Look first at one aspartate on the target. It sits in a loop, an exposed acid beside an apolar patch of valines, prolines and an isoleucine, so a binder here has to satisfy a charge and cover grease almost in the same place. The target is a UspA domain-containing protein from Eubacteriales, and the binder is a nanobody.

Target sequence: MFKKIMVATDGSAQAEKALKTAVDLAKTEEAVLTILSVTPVTDMGSEGMIGLSRAEAAKMEVPFLRKAQEYAANHNVDARTLTLYGHPGQVIVDYLNGHPHDLAVLGHRGMSNIQAFLMGSVAYKVANLAPCAVLIVK

Starting nanobody, our first parent sequence: QVQLQESGGGLVQAGGSLRLSCAASGSTISDYVVGWYRQAPGKQRELVAVIRGETTVYADSVKGRFTISRDNAKNTVYLQMDSLRPEDTAVYYCNAREGLYYGESYWGQGTQVTVSS

Numbering is sequential along each chain. The aspartate is Asp10, and the patch includes Val38, Pro40, Pro88, Ile92 and Val122. Nearby, Glu56, Lys59 and Met60 lie along a helix. The nanobody's third loop, residues 97 to 104, covers Asp10 and the patch, while its second loop faces the helix. Everything here, structures and binding effects alike, is computed; plausible as it may be, none of it has been measured.

## Trial 1: position 98

According to the prediction, leucine in place of Glu98 makes the binder much worse at holding the target. The parent sequence stays. Glu98, in the third loop, hydrogen-bonds to the target's Gln14. For Leu98 the model offers no reliable placement. Leucine's side chain cannot hydrogen-bond, which probably accounts for some of the loss.

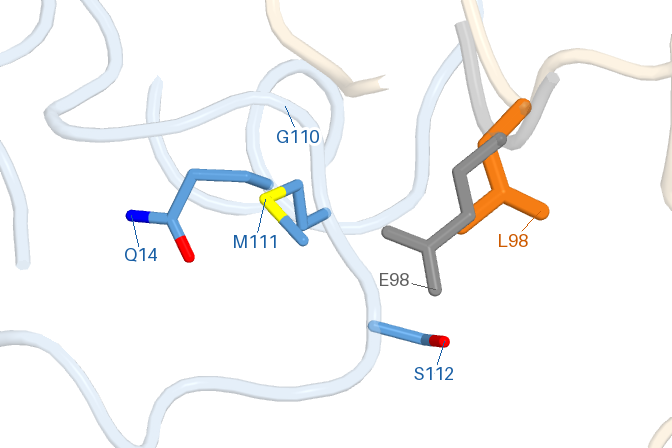
Leucine (orange) in place of the binder's Glu98 (gray), with target residues Gln14, Gly110, Met111 and Ser112 in blue. Each close-up shows one of several predicted models, with close polar atoms joined by dashes; some don't hold up in repeat predictions, and the text doesn't count them.

## Trial 2: positions 52, 54, 55 and 57

Tyrosine in place of Arg52, glycine in place of Glu54, glutamate in place of Thr55 and phenylalanine in place of Val57: as a set, they seem, in the model, to hurt binding. The parent sequence stays. Arg52 hydrogen-bonds to the backbone of Asp10 and Gly11, Thr55 rests on Lys59 and Met60, and Val57 touches Leu52, Glu56 and Met60. Glu54 has no lasting contact. The new residues have no dependable pose. A glutamate near Lys59 looks reasonable on charge, so the contacts don't explain the result, and four changes can't be told apart.

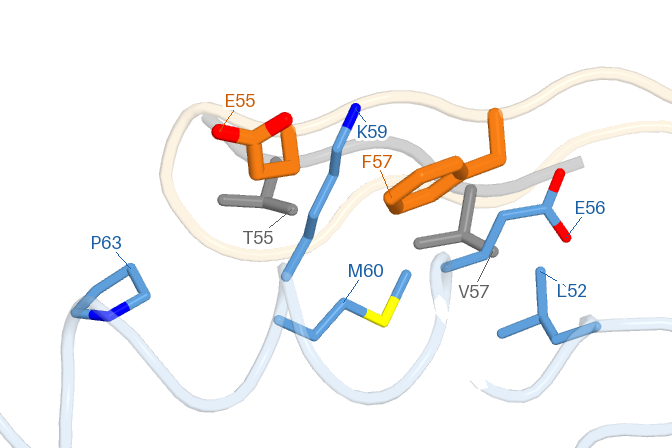
Phenylalanine in place of Val57 and glutamate in place of Thr55, near the target's Leu52, Glu56, Lys59, Met60 and Pro63.

## Trial 3: positions 50, 100, 101 and 102

What arginine in place of Val50, lysine in place of Leu100, phenylalanine in place of Tyr101 and glycine in place of Tyr102 do to binding, by prediction, is weaken it. None is kept. Val50 sits on Met60, and Leu100 on Asp10 and Pro40. Tyr101 reaches Val38, Pro88 and Val122 and hydrogen-bonds to the backbone of Thr9. Tyr102 hydrogen-bonds to the backbone of Ala8 and Gly107. The model can't place the replacements with confidence. Glycine has no side chain to replace Tyr102's contacts, which may be part of the cost, though the set hides each share.

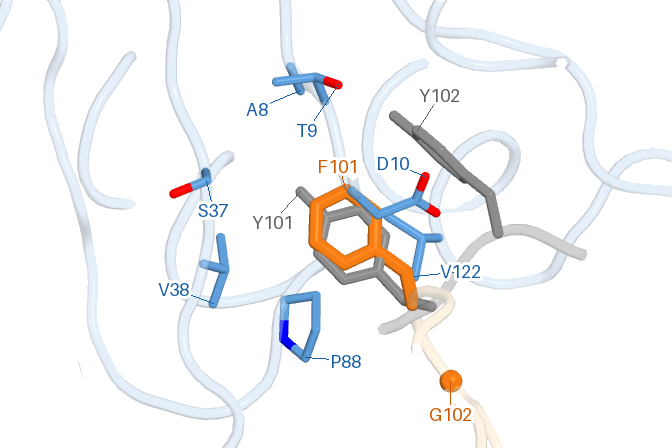
Phenylalanine in place of Tyr101 and glycine in place of Tyr102, near the target's Ala8, Thr9, Asp10, Ser37, Val38, Pro88 and Val122.

## Trial 4: position 103

Adding valine in place of Gly103 should make binding weaker, the model suggests. The parent sequence stands. Gly103 only grazes the target, near Gln14, His108, Arg109, Gly110 and Asn113, and Val103 gets no trustworthy pose. Perhaps the bulkier side chain fits poorly in so close a spot.

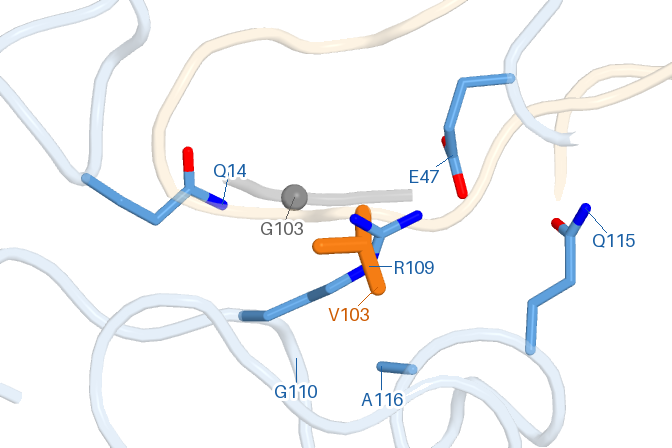
Valine in place of Gly103, laid onto the earlier design's pose, near the target's Gln14, Glu47, Arg109, Gly110, Gln115 and Ala116.

## Trial 5: position 33

Tyrosine in place of Val33, when compared with the parent sequence, produces tighter predicted binding. It is carried forward. Val33, in the first loop, makes only slight contact with Met60. Tyr33 lies firmly against Met60 and hydrogen-bonds to the backbone of Asp10. Arg52 gives up its own bond to Asp10 but keeps the one to Gly11. The likely reason is that tyrosine brings both a larger apolar surface and a polar group.

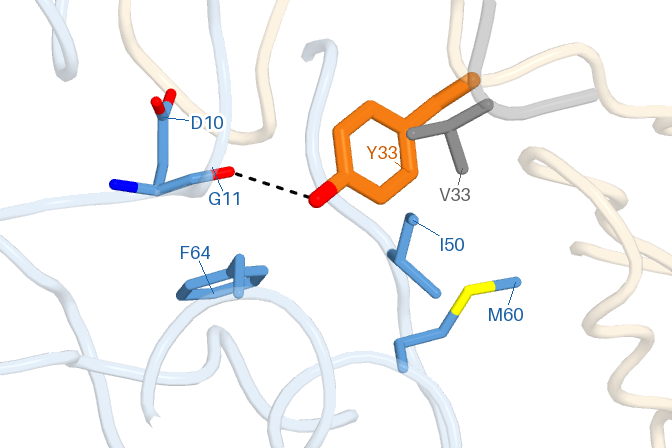
Tyrosine in place of Val33, near the target's Asp10, Gly11, Ile50, Met60 and Phe64.

## Trial 6: position 102

According to the prediction, proline in place of Tyr102 makes the binder worse at holding the target. The parent sequence, now with Tyr33, stays. Tyr102's hydrogen bonds to Ala8 and Gly107 disappear, and Pro102 settles on Pro88 instead. The whole pose shifts, and the salt bridge between the binder's Lys63 and the target's Glu56 is lost. Proline's side chain can't hydrogen-bond, so it probably can't make up for the tyrosine's polar contacts.

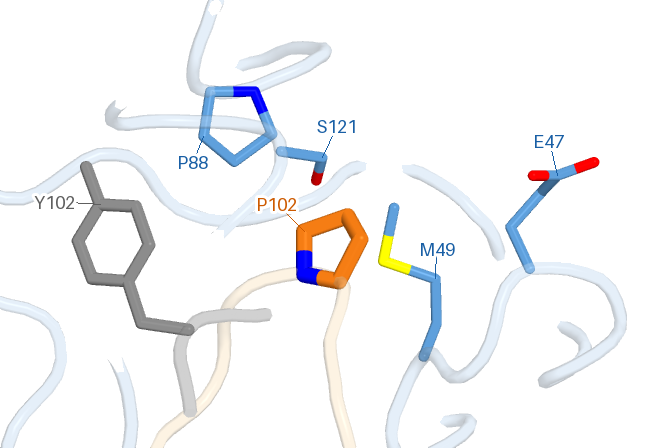
Proline in place of Tyr102, the old binder laid onto the new pose, near the target's Glu47, Met49, Pro88 and Ser121.

## Trial 7: positions 52, 57, 101 and 102

Histidine in place of Arg52, isoleucine in place of Val57, tryptophan in place of Tyr101 and proline in place of Tyr102: together, the model says, they seem to help binding. All four are carried forward. Trp101 covers Val38, Pro40, Pro88, Ile92 and Val122 and hydrogen-bonds to the backbone of Val38. Pro102 touches Met44, Glu47 and Pro88. Ile57 keeps Glu56, Lys59 and Met60, while His52 keeps Met60 but loses the bond to Gly11. Tryptophan's large aromatic surface plausibly suits the apolar patch, but nothing here isolates it. Proline, alone in the previous trial, fares worse.

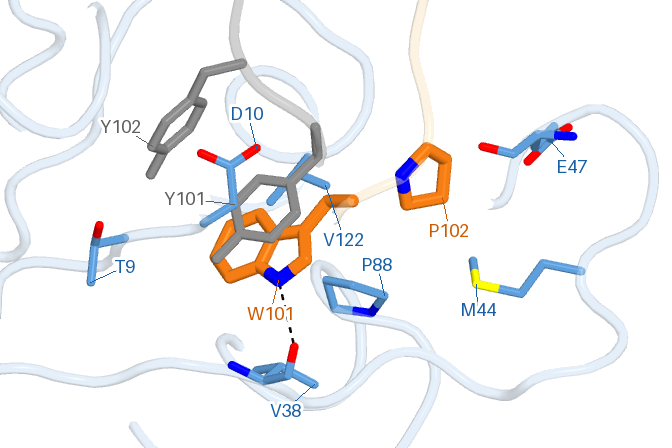
Tryptophan in place of Tyr101 and proline in place of Tyr102, near the target's Thr9, Asp10, Val38, Met44, Glu47, Pro88 and Val122.

## Trial 8: positions 31, 50, 57 and 100

What lysine in place of Asp31, phenylalanine in place of Val50, leucine in place of Ile57 and glycine in place of Leu100 do to predicted binding is weaken it, and by a lot. The parent sequence stays. Asp31 has no steady contact, Val50 meets Met60, and Ile57 meets Glu56, Lys59 and Met60. Leu100 touches Asp10, Pro40, Met49 and Glu61. The variant's side chains can't be placed reliably. Glycine leaves nothing to cover what Leu100 covers, a possible contributor among four.

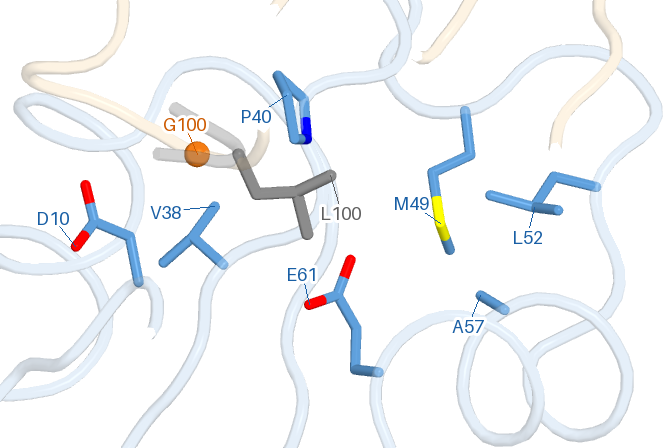
Glycine in place of Leu100, near the target's Asp10, Val38, Pro40, Met49, Leu52, Ala57 and Glu61.

## Trial 9: position 101

Adding arginine in place of Trp101 should make binding much weaker, on the model's reckoning. The parent sequence holds. Trp101 spans the patch from Val38 to Val122, and no sure position emerges for Arg101. A positive charge is probably a poor match for so apolar a surface, even with Asp10 close by.

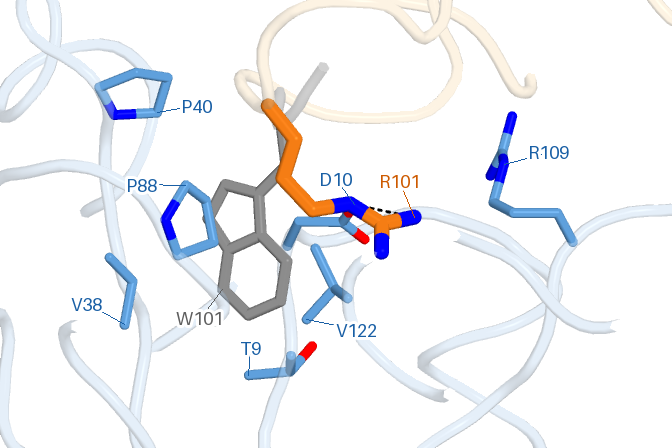
Arginine in place of Trp101, near the target's Thr9, Asp10, Val38, Pro40, Pro88, Arg109 and Val122.

## Trial 10: positions 51, 55, 57 and 98

Valine in place of Ile51, glutamate in place of Thr55, lysine in place of Ile57 and tryptophan in place of Glu98, when compared with the parent sequence, produce much looser predicted binding. None is kept. Ile51 only brushes Met60, and Glu98 now has just light contact with Gly11, Ser12 and Arg109. Thr55 and Ile57 both rest on Lys59 and Met60. The modelled variant gives no clear contacts to read. Lys57 would be near both Glu56 and Lys59, so charge alone doesn't explain the drop.

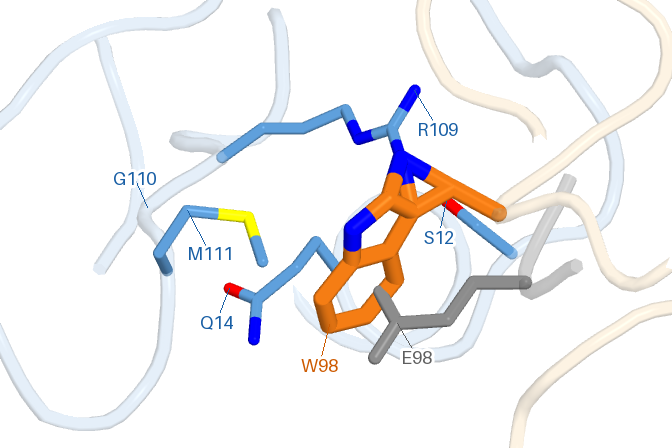
Tryptophan in place of Glu98, near the target's Ser12, Gln14, Arg109, Gly110 and Met111.

## Trial 11: position 99

According to the prediction, serine in place of Gly99 makes the binder better at holding the target. It is carried forward. Gly99 lies near Asp10 with little real contact; Ser99 hydrogen-bonds to Asp10 and Arg109. Leu100 moves onto Leu52 and Ala57, giving up its backbone bond with Asp10, and Tyr33 also loses its bond there. A small polar side chain probably suits this charged spot.

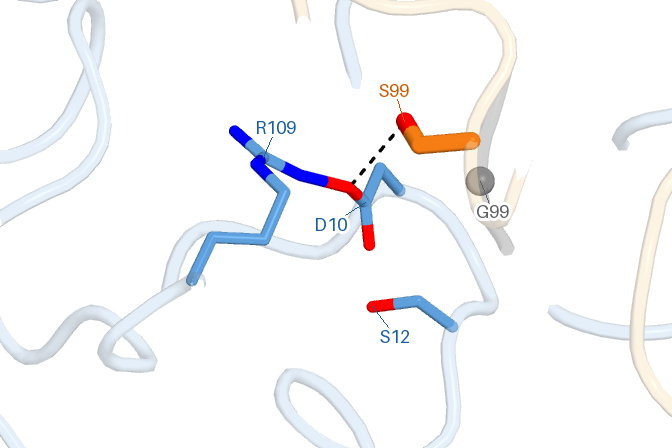
Serine in place of Gly99, near the target's Asp10, Ser12 and Arg109.

## Trial 12: position 57

Glycine in place of Ile57 seems, in the model, to hurt binding badly. The parent sequence stays. Ile57 covers Leu52, Glu56, Lys59 and Met60; Gly57 just grazes Glu56 and Met60. Leu100 also loses Leu52 and Ala57. The missing apolar side chain is the likely cause.

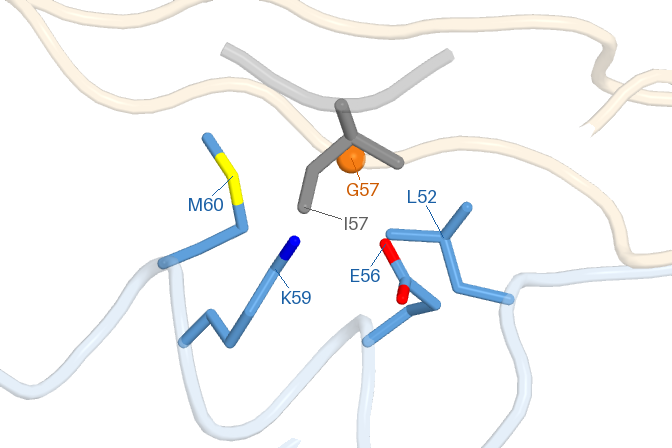
Glycine in place of Ile57, near the target's Leu52, Glu56, Lys59 and Met60.

## Trial 13: positions 33, 57, 58 and 104

What tryptophan in place of Tyr33, methionine in place of Ile57, histidine in place of Tyr58 and phenylalanine in place of Glu104 do to binding, by prediction, is weaken it. The parent sequence stays. Trp33 keeps Met60 and adds Phe64, and Met57 loses only Lys59. His58 has no steady contact, where Tyr58 had little. Glu104 touches Met111 and hydrogen-bonds to the backbone of Ser112; Phe104 does neither. Phenylalanine can't make that hydrogen bond, which may matter most, though the set leaves it unproven.

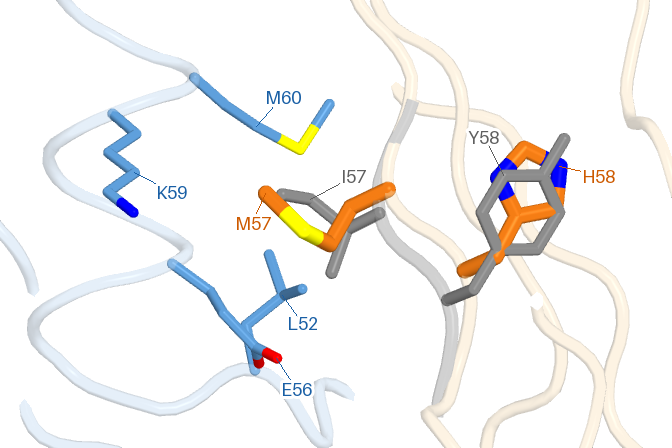
Methionine in place of Ile57 and histidine in place of Tyr58, near the target's Leu52, Glu56, Lys59 and Met60.

## Trial 14: position 101

Adding tyrosine in place of Trp101 should make binding much weaker, the model indicates. Tryptophan stays. It covers the patch and bonds to Val38's backbone, whereas Tyr101 has no settled pose. Tyrosine is the starting residue here, so the loss belongs to the present surroundings. Its smaller aromatic surface may no longer fill the space.

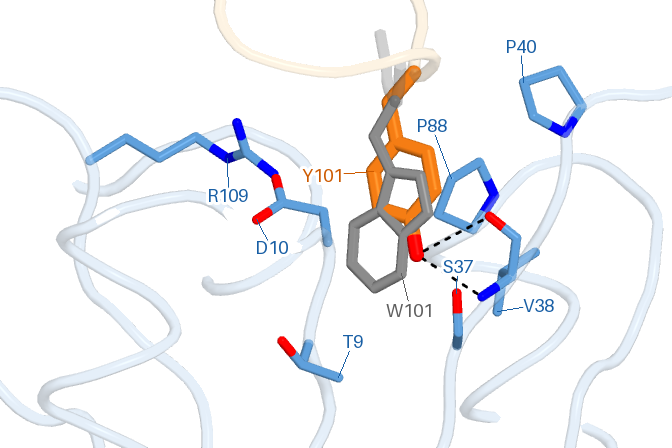
Tyrosine in place of Trp101, near the target's Thr9, Asp10, Ser37, Val38, Pro40, Pro88 and Arg109.

## Trial 15: positions 33, 55, 99 and 101

Valine in place of Tyr33, isoleucine in place of Thr55, glycine in place of Ser99 and glycine in place of Trp101, when compared with the parent sequence, produce much looser predicted binding. The parent sequence stays. At stake are Tyr33's and Thr55's contacts with Met60, Ser99's bonds to Asp10 and Arg109, and Trp101's cover over the patch. The model finds no firm arrangement for the variant. Losing the whole tryptophan side chain probably costs a good deal, but the set can't prove it.

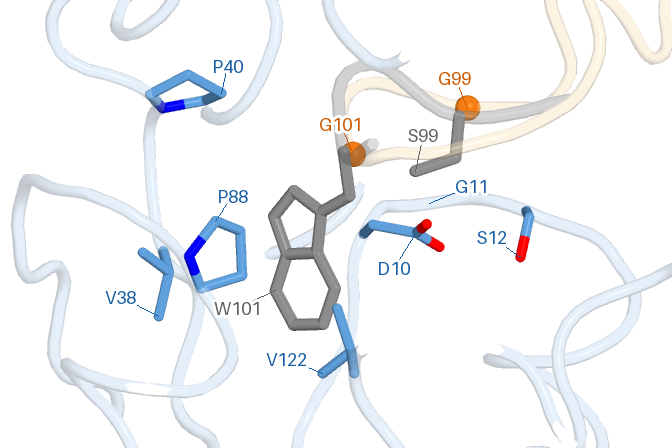
Glycine in place of Trp101 and glycine in place of Ser99, near the target's Asp10, Gly11, Ser12, Val38, Pro40, Pro88 and Val122.

## Where the design ends up

The overall best is the parent sequence set in Trial 11, predicted to bind far better than the start, with moderate confidence in its modelled interface. It carries Tyr33, His52, Ile57, Ser99, Trp101 and Pro102.

Final nanobody: QVQLQESGGGLVQAGGSLRLSCAASGSTISDYYVGWYRQAPGKQRELVAVIHGETTIYADSVKGRFTISRDNAKNTVYLQMDSLRPEDTAVYYCNARESLWPGESYWGQGTQVTVSS

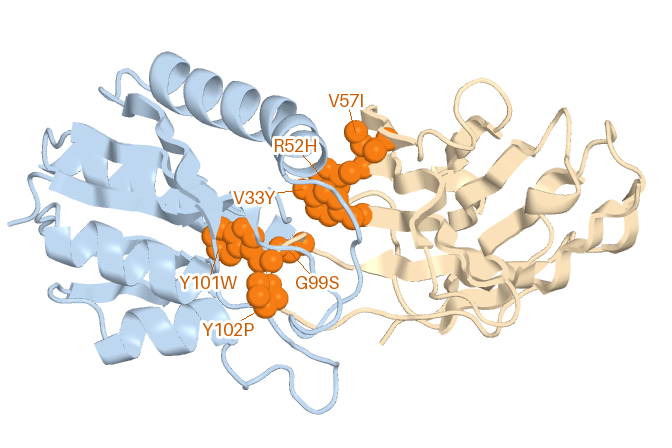
The whole final complex, target in pale blue and binder in pale orange, with the side chains that differ from the start as orange spheres.

## What this target wants

The predictions favor a large aromatic at binder position 101, over Val38, Pro40, Pro88, Ile92 and Val122. In the later design that means tryptophan: arginine and tyrosine each do much worse alone. Position 57 wants an apolar side chain against Leu52 and Met60. Glycine alone is costly there, while leucine, methionine and lysine appear only in losing sets.

Around Asp10, small and polar works: serine at 99 helps by itself. Tyrosine at 33 improves on valine, beside Met60. Keep glutamate at 98, where leucine alone is costly, and glycine at 103, where valine is. Leucine at 100, threonine at 55 and glutamate at 104 look worth keeping, but their replacements are tested only in groups.

Two positions stay open. Proline at 102 loses alone and then appears in a winning set, so its value seems to depend on its neighbors. Histidine at 52 is never tested apart. What to avoid, as far as the predictions go, is charge on the apolar patch, and glycine where a side chain is doing the covering.